The target is a type II toxin-antitoxin mRNA interferase toxin of the RelE/StbE family, from the Patescibacteria group: MHLRTLTVRLKMSSIKSKRIEFTNLFNKQRDSAPLDVKIAFRDALELFLEHPTHAALRNHTLAGKYAGVHSIDVTADWRALYRKESEQIIFVALGTHAELYG

The starting binder is a nanobody: QVQLQESGGGLVQAGGSLRLSCAASGQTSSLRRMGWFRQAPGKEREFVALIHLSFDDTYYADSVQGRFTISRDNAETTVYLQMNSLKPEDTAVYYCAAATFRVGGYYGDYDYWGQGTQVTVSS

Predicted structure:
């Protein structure tokens, strides 16, 4: 896993047509996160739903063992990871850069 | 520009209830979150409760969980704080705050603040 990843553009129309799901792991990580991170994730999710390719999200595909996983920024240090499937977007992890990639 | 006006503060006996209101006016369509903070004498301002206006998710400080309820009016950008089972330690100036989304950052600093309303809980 690289600390620097290439940014991959995500189609806005694809996001609008898909369900948003959260794994049990994601929910556990969200529930244990600091309060301001929980709030920031809702802000990031709103932006993601409206403008998934917005520069502030740094939405991009990960490589290596995370192939097929996408990353968006939640705060300066926190990231949310998701998979894009034909009918749904599945958020699979929430953590700091060090926790997820370290 | 957004203006916030709090109301509903006052003096109440321990165990009592108060309902605070915060009416937002101006360019309110840009608001993403609204919430309540409080500051007691000699203490730092602390978070009380927040509602995310797009999802209606609510968040509470541990010290008020189960006693306070934040809600909003669907027709207007007005939020309420129902404060039940009040304790002397809830005595503070209560501030309404509102935030817009900021490009390039996900930290929700609050952009707009009311002038505050005093809540005093006597024993």

Numbering runs sequentially along each chain, without an antibody scheme. The site is mostly helical, with the target's greasy Leu35, Ile39 and Leu47 among its charged Arg42, Asp43, Glu46 and Glu50. Every structure and outcome here is computed by prediction rather than measured. Each candidate carries mutations in the binder and is compared with the reference, the best design so far.

## Candidate 1

Problem: Would glycine 104 to asparagine with tyrosine 106 to tryptophan, both in CDR3, disrupt predicted binding?

Solution: Yes, predicted binding suffers. The original residues only graze the target's Ala56 and Thr75, respectively, and the candidate has no reliable pose. Such faint contacts explain little, though the loop may lack room for larger residues.

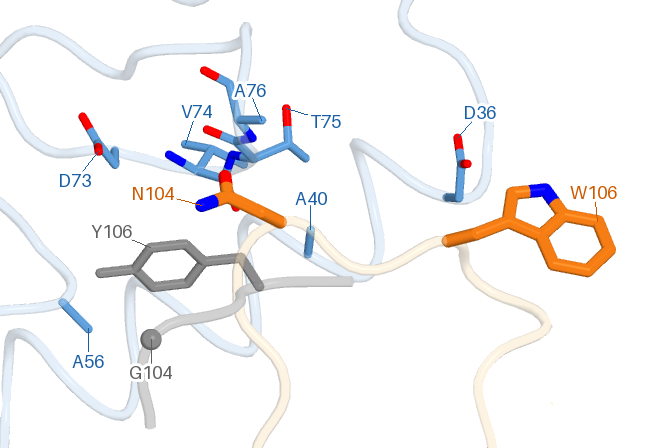
Glycine 104 to asparagine and tyrosine 106 to tryptophan, overlaid on the reference pose near target Ala56 and Thr75, with old side chains gray, new ones orange and target residues blue. Throughout, dashed lines are the polar contacts of just the one model drawn; the discussion ignores those that don't recur across predictions.

## Candidate 2

Problem: Take leucine 50 to aspartate with aspartate 57 to glutamine, in CDR2. Is the prediction stronger binding, weaker binding or no change?

Solution: Much weaker predicted binding. Leu50 lies against the target's Ile39, and Asp57 forms a salt bridge with its Arg42. The candidate cannot be placed with confidence. Putting charge beside a hydrocarbon and removing an ion pair could each be costly.

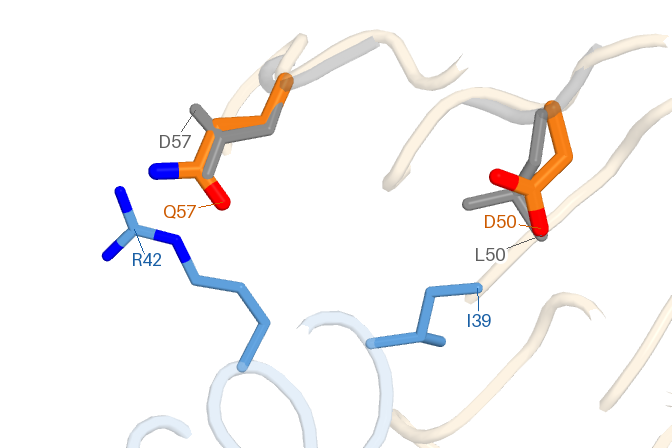
Leucine 50 to aspartate and aspartate 57 to glutamine, overlaid on the reference pose beside target Ile39 and Arg42.

## Candidate 3

Problem: With serine 54 to leucine and tyrosine 59 to arginine, in CDR2, should we expect better or worse binding?

Solution: Far worse, by prediction. Ser54 hydrogen-bonds to the target's Glu46, which leucine's side chain cannot do. Tyr59 covers the target's Leu35 and Ile39, probably a poor setting for a charge. No dependable pose emerges, and either mutation may be responsible.

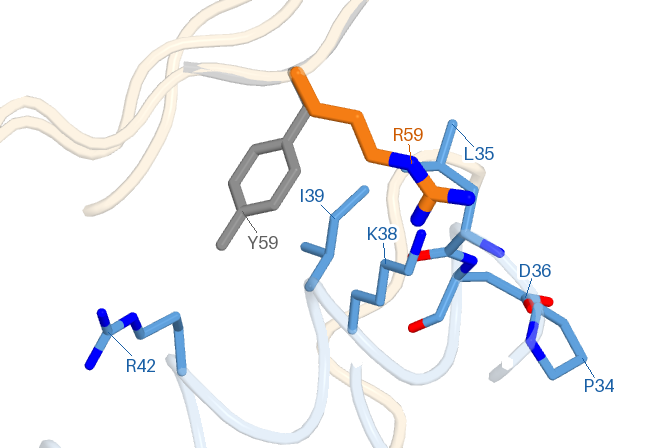
Tyrosine 59 to arginine, overlaid on the reference pose near target Leu35, Ile39 and Arg42.

## Candidate 4

Problem: Would you call phenylalanine 55 to glutamine, in CDR2, a gain or a loss for predicted binding?

Solution: Seemingly a large loss. The ring rests against the target's Arg42, Leu45, Glu46 and Leu49, while glutamine leaves the pose uncertain. A polar amide presumably cannot replace that broad nonpolar surface.

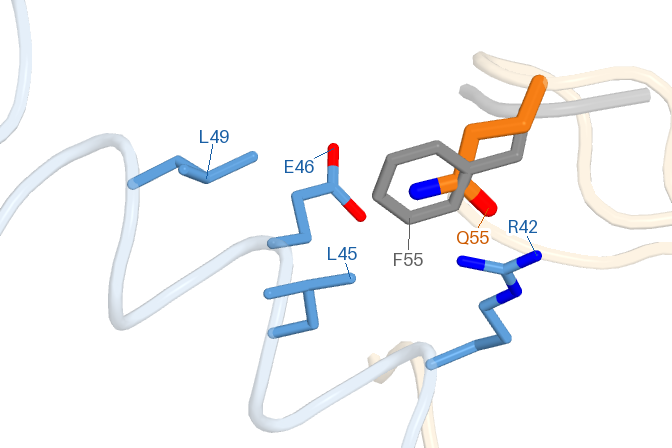
Phenylalanine 55 to glutamine, overlaid on the reference pose beside target Arg42, Leu45, Glu46 and Leu49.

## Candidate 5

Problem: Which way does predicted affinity move with aspartate 57 to asparagine and, in CDR3, phenylalanine 101 to serine?

Solution: Sharply downward. Asparagine lacks the charge that pairs with the target's Arg42, and serine lacks the ring that meets its Leu47. No convincing complex results, and we cannot divide the blame.

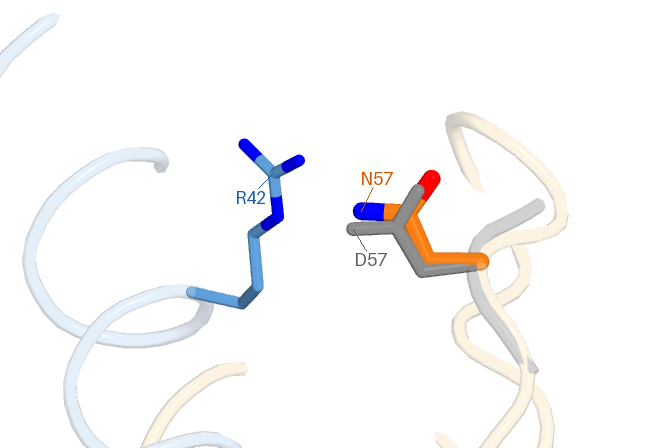
Aspartate 57 to asparagine, overlaid on the reference pose beside target Arg42.

## Candidate 6

Problem: We need predicted binding at least as good as the reference's. Does phenylalanine 101 to glutamine with tyrosine 106 to leucine clear that bar?

Solution: No, it falls short, and its pose is unresolved. Phe101 has a hydrophobic partner in the target's Leu47, whereas Tyr106 merely brushes its Thr75. That makes position 101 the likelier cause, without proving it.

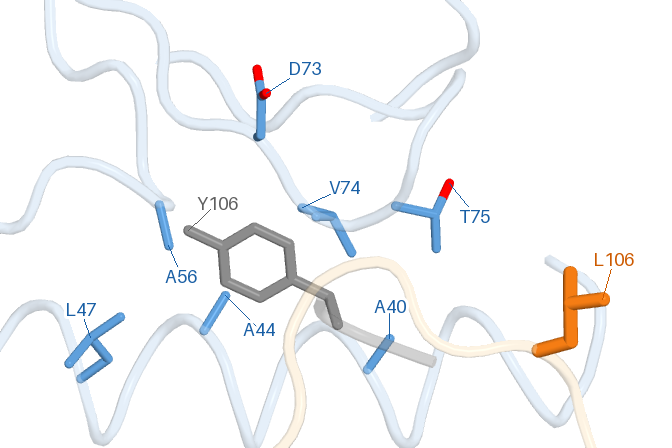
Tyrosine 106 to leucine, overlaid on the reference pose near target Ala56, Val74 and Thr75.

## Candidate 7

Problem: Would histidine 52 to arginine with aspartate 57 to glutamate, both in CDR2, disrupt predicted binding?

Solution: No, it looks about the same. His52 leans on the target's Arg42 and hydrogen-bonds to its Asp43. Arg52 forms salt bridges with the target's Asp43 and Glu46 and a hydrogen bond to its Ile39 backbone, but sits near the like charge of Arg42. Glu57 preserves the bridge to Arg42, while the binder's Phe55 and Tyr59 lose some packing. Gains and costs may cancel, and the starting design remains the reference.

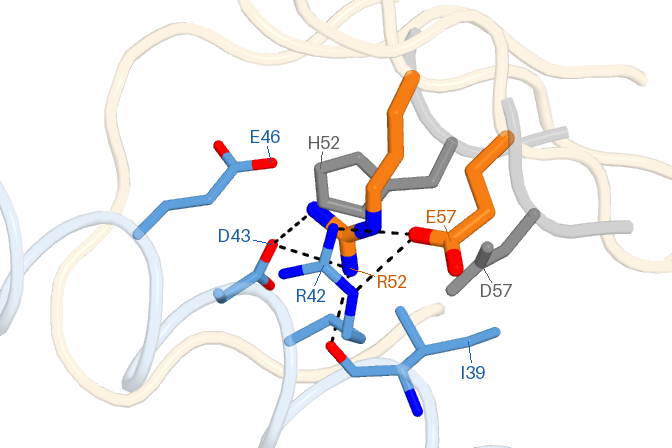
Histidine 52 to arginine and aspartate 57 to glutamate, with target Ile39, Arg42, Asp43 and Glu46.

## Candidate 8

Problem: Where does the prediction put arginine 33 to tyrosine, in CDR1, with phenylalanine 55 to tyrosine: stronger, weaker or unchanged?

Solution: Much weaker, with no trustworthy pose. Arg33 touches the target's Ile39 and pairs with its Asp43. Tyrosine there removes the charge, while Tyr55 adds a hydroxyl to a ring lying by the target's Leu45 and Leu49. Either could matter.

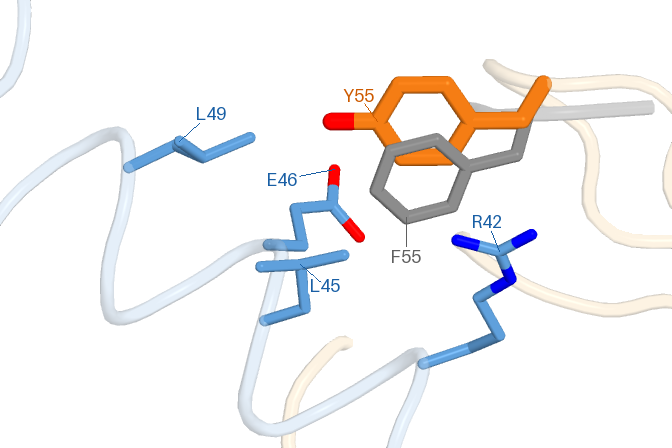
Phenylalanine 55 to tyrosine, overlaid on the reference pose beside target Arg42, Leu45, Glu46 and Leu49.

## Candidate 9

Problem: Is arginine 33 to glutamate, alone, predicted to bind better or worse than the reference?

Solution: Far worse, and the binder finds no settled placement. An acid replaces the partner of the target's Asp43, so attraction plausibly turns into repulsion.

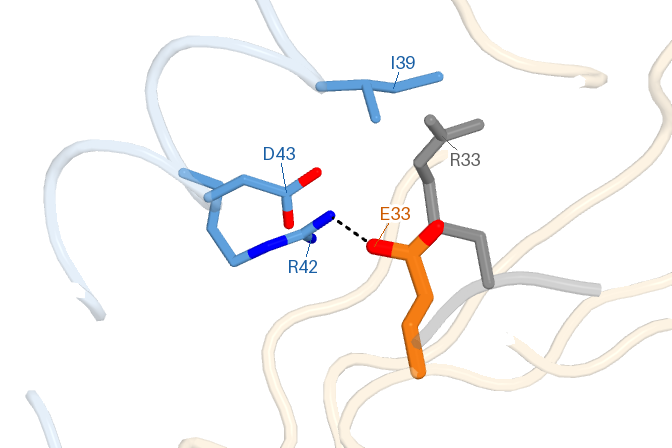
Arginine 33 to glutamate, with target Ile39, Arg42 and Asp43.

## Candidate 10

Problem: In your view, is histidine 52 to threonine with phenylalanine 55 to arginine a predicted gain or loss?

Solution: Seemingly a heavy loss. Threonine may be too short for histidine's hydrogen bond to the target's Asp43, and Arg55 substitutes a positive charge for a ring beside its Arg42. Without a credible pose, both remain conjectures.

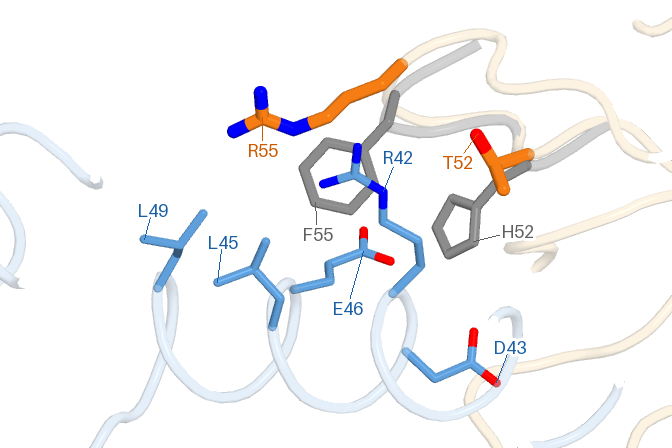
Histidine 52 to threonine and phenylalanine 55 to arginine, overlaid on the reference pose near target Arg42, Asp43 and Leu49.

## Candidate 11

Problem: In which direction does phenylalanine 101 to aspartate move computed affinity?

Solution: Steeply downward. The ring against the target's Leu47 is gone, and the pose becomes doubtful. Serine, glutamine and aspartate here all appear in poorer candidates, suggesting a need for nonpolar bulk.

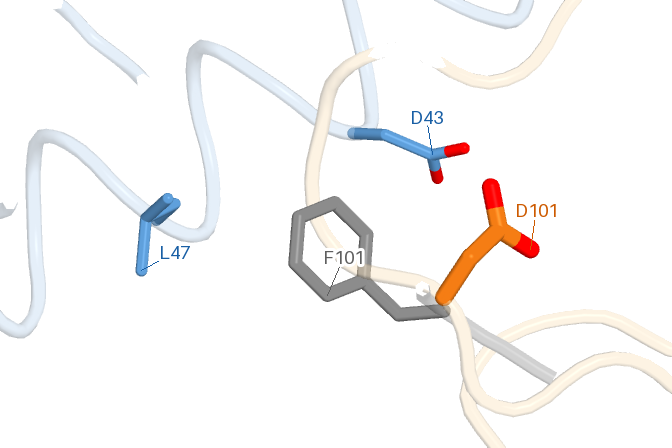
Phenylalanine 101 to aspartate, with target Asp43 and Leu47.

## Candidate 12

Problem: Does phenylalanine 55 to leucine with tyrosine 106 to alanine at least match the reference's predicted binding?

Solution: No, it falls short, again without a firm pose. Leucine is greasy but may not reproduce the ring's fit by the target's Leu45 and Leu49. Losing Tyr106 could also matter, despite its marginal contact.

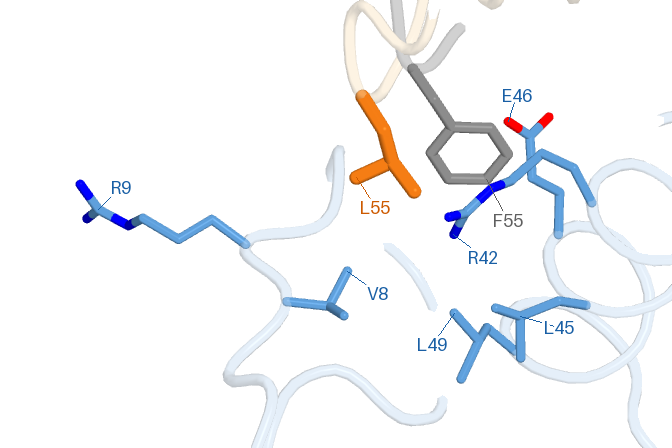
Phenylalanine 55 to leucine, with target Arg42, Leu45, Glu46 and Leu49.

## Candidate 13

Problem: Would histidine 52 to tyrosine with threonine 100 to valine, in CDR3, disrupt predicted binding?

Solution: No, it greatly enhances predicted binding, and this becomes the reference. Tyr52 keeps histidine's contact with the target's Arg42 and hydrogen bond to its Asp43, adding packing against Asp43 and a hydrogen bond to the Ile39 backbone. The binder's Ser54 and Tyr59 gain contacts with Arg42, and its Phe101 with the target's Glu50, although Phe55 gives up much of its packing.

A longer, uncharged ring with a hydroxyl seems well suited between opposite charges. Neither residue at position 100 steadily touches the target, but valine could help indirectly, so the credit stays shared.

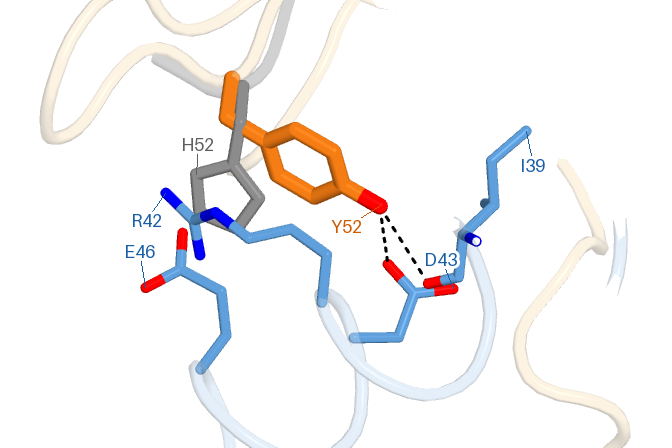
Histidine 52 to tyrosine, with the old binder overlaid on the new pose beside target Ile39, Arg42, Asp43 and Glu46.

## Candidate 14

Problem: Is serine 54 to arginine with phenylalanine 55 to serine predicted to be stronger, weaker or no different?

Solution: Much weaker. Ser54's hydrogen bonds to the target's Arg42 and Glu46 give way to a salt bridge from Arg54 to its Glu50. Phe55 now rests on the target's Val8, whereas Ser55 hydrogen-bonds to Arg42. The pose shifts, and the binder's Phe101 loses Glu50. The new polar contacts apparently do not compensate.

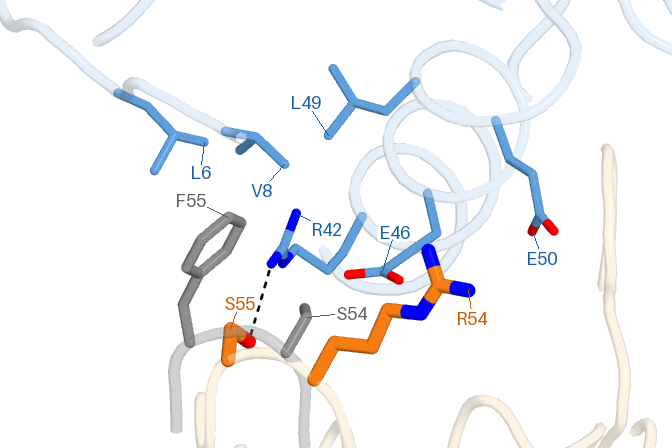
Serine 54 to arginine and phenylalanine 55 to serine, with target Val8, Arg42, Glu46 and Glu50.

## Candidate 15

Problem: Should serine 54 to arginine alone bind better or worse than the reference?

Solution: Better, the prediction says, and it becomes the reference. In place of serine's hydrogen bonds, Arg54 bridges to the target's Glu46 and Glu50 and lies against its Leu49. A long, positive side chain seems to suit this acidic patch. Since candidate 14 differs only by Ser55, that mutation accounts for its predicted decline.

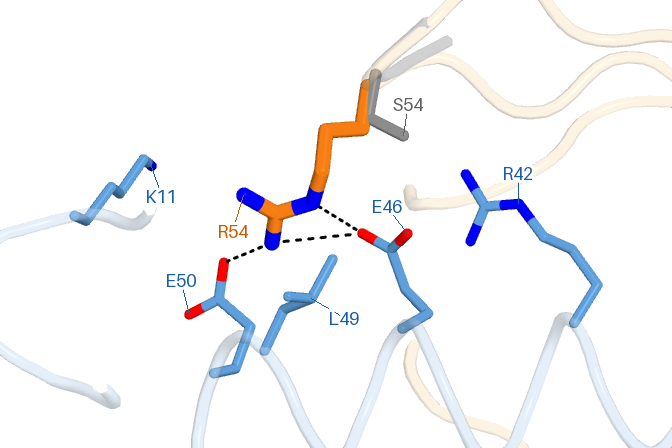
Serine 54 to arginine, with target Glu46, Leu49 and Glu50.

## Candidate 16

Problem: Would you judge arginine 33 to serine with tyrosine 107 to arginine, in CDR3, a predicted gain or loss?

Solution: Seemingly a gain, and both mutations are kept. Ser33 has no lasting target contact, giving up the bridge to the target's Asp43. Tyr107 packs against the target's Asp36 and Ile39, while Arg107 only skims Asp36. These losses do not explain the result. However, the binder's Arg102 now pairs with Asp43, and its Phe101 regains contact with the target's Glu46. The pair may let CDR3 settle more favorably.

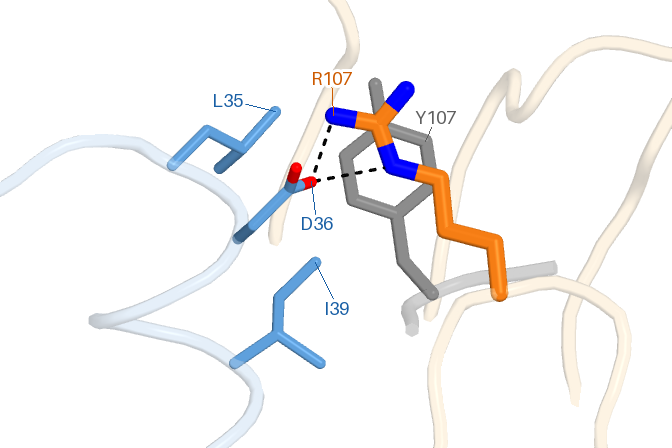
Tyrosine 107 to arginine, with target Leu35, Asp36 and Ile39.

## The resulting design

Candidate 16 is best overall, with a confidently modelled interface and predicted binding far above the start's. It carries Ser33, Tyr52, Arg54, Val100 and Arg107: QVQLQESGGGLVQAGGSLRLSCAASGQTSSLRSMGWFRQAPGKEREFVALIYLRFDDTYYADSVQGRFTISRDNAETTVYLQMNSLKPEDTAVYYCAAAVFRVGGYRGDYDYWGQGTQVTVSS

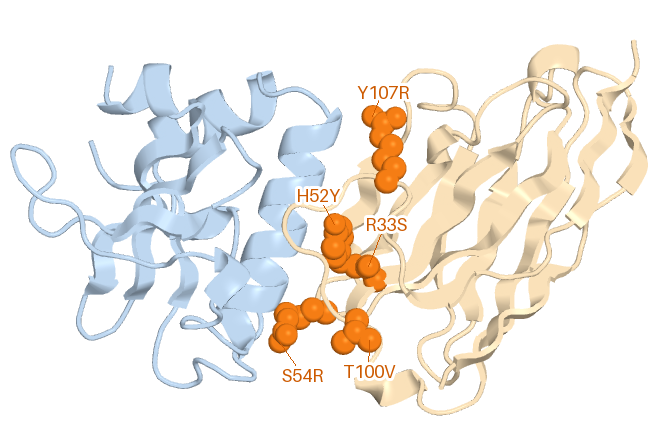
The whole final complex, target pale blue and binder pale orange, with side chains that differ from the start as orange spheres.

So what does this target want? The predictions favor positive partners for its acids: binder Arg32 and Arg54 for Glu46 and Glu50, and an arginine for Asp43, finally supplied from position 102. For the target's Arg42, they favor an acid at binder position 57 and a hydrogen-bonding tyrosine alongside at 52. They also favor nonpolar cover, with binder Phe47, Leu50 and Tyr59 over the target's Leu35 and Ile39, and binder Phe101 on its Leu47.

They disfavor an acid at binder position 33, polar replacements at 101 and, less certainly, charges at 50 or 59. Finally, they favor keeping the binder's Phe55. Its contacts fade in the final model, yet every candidate that replaces it is predicted to bind worse.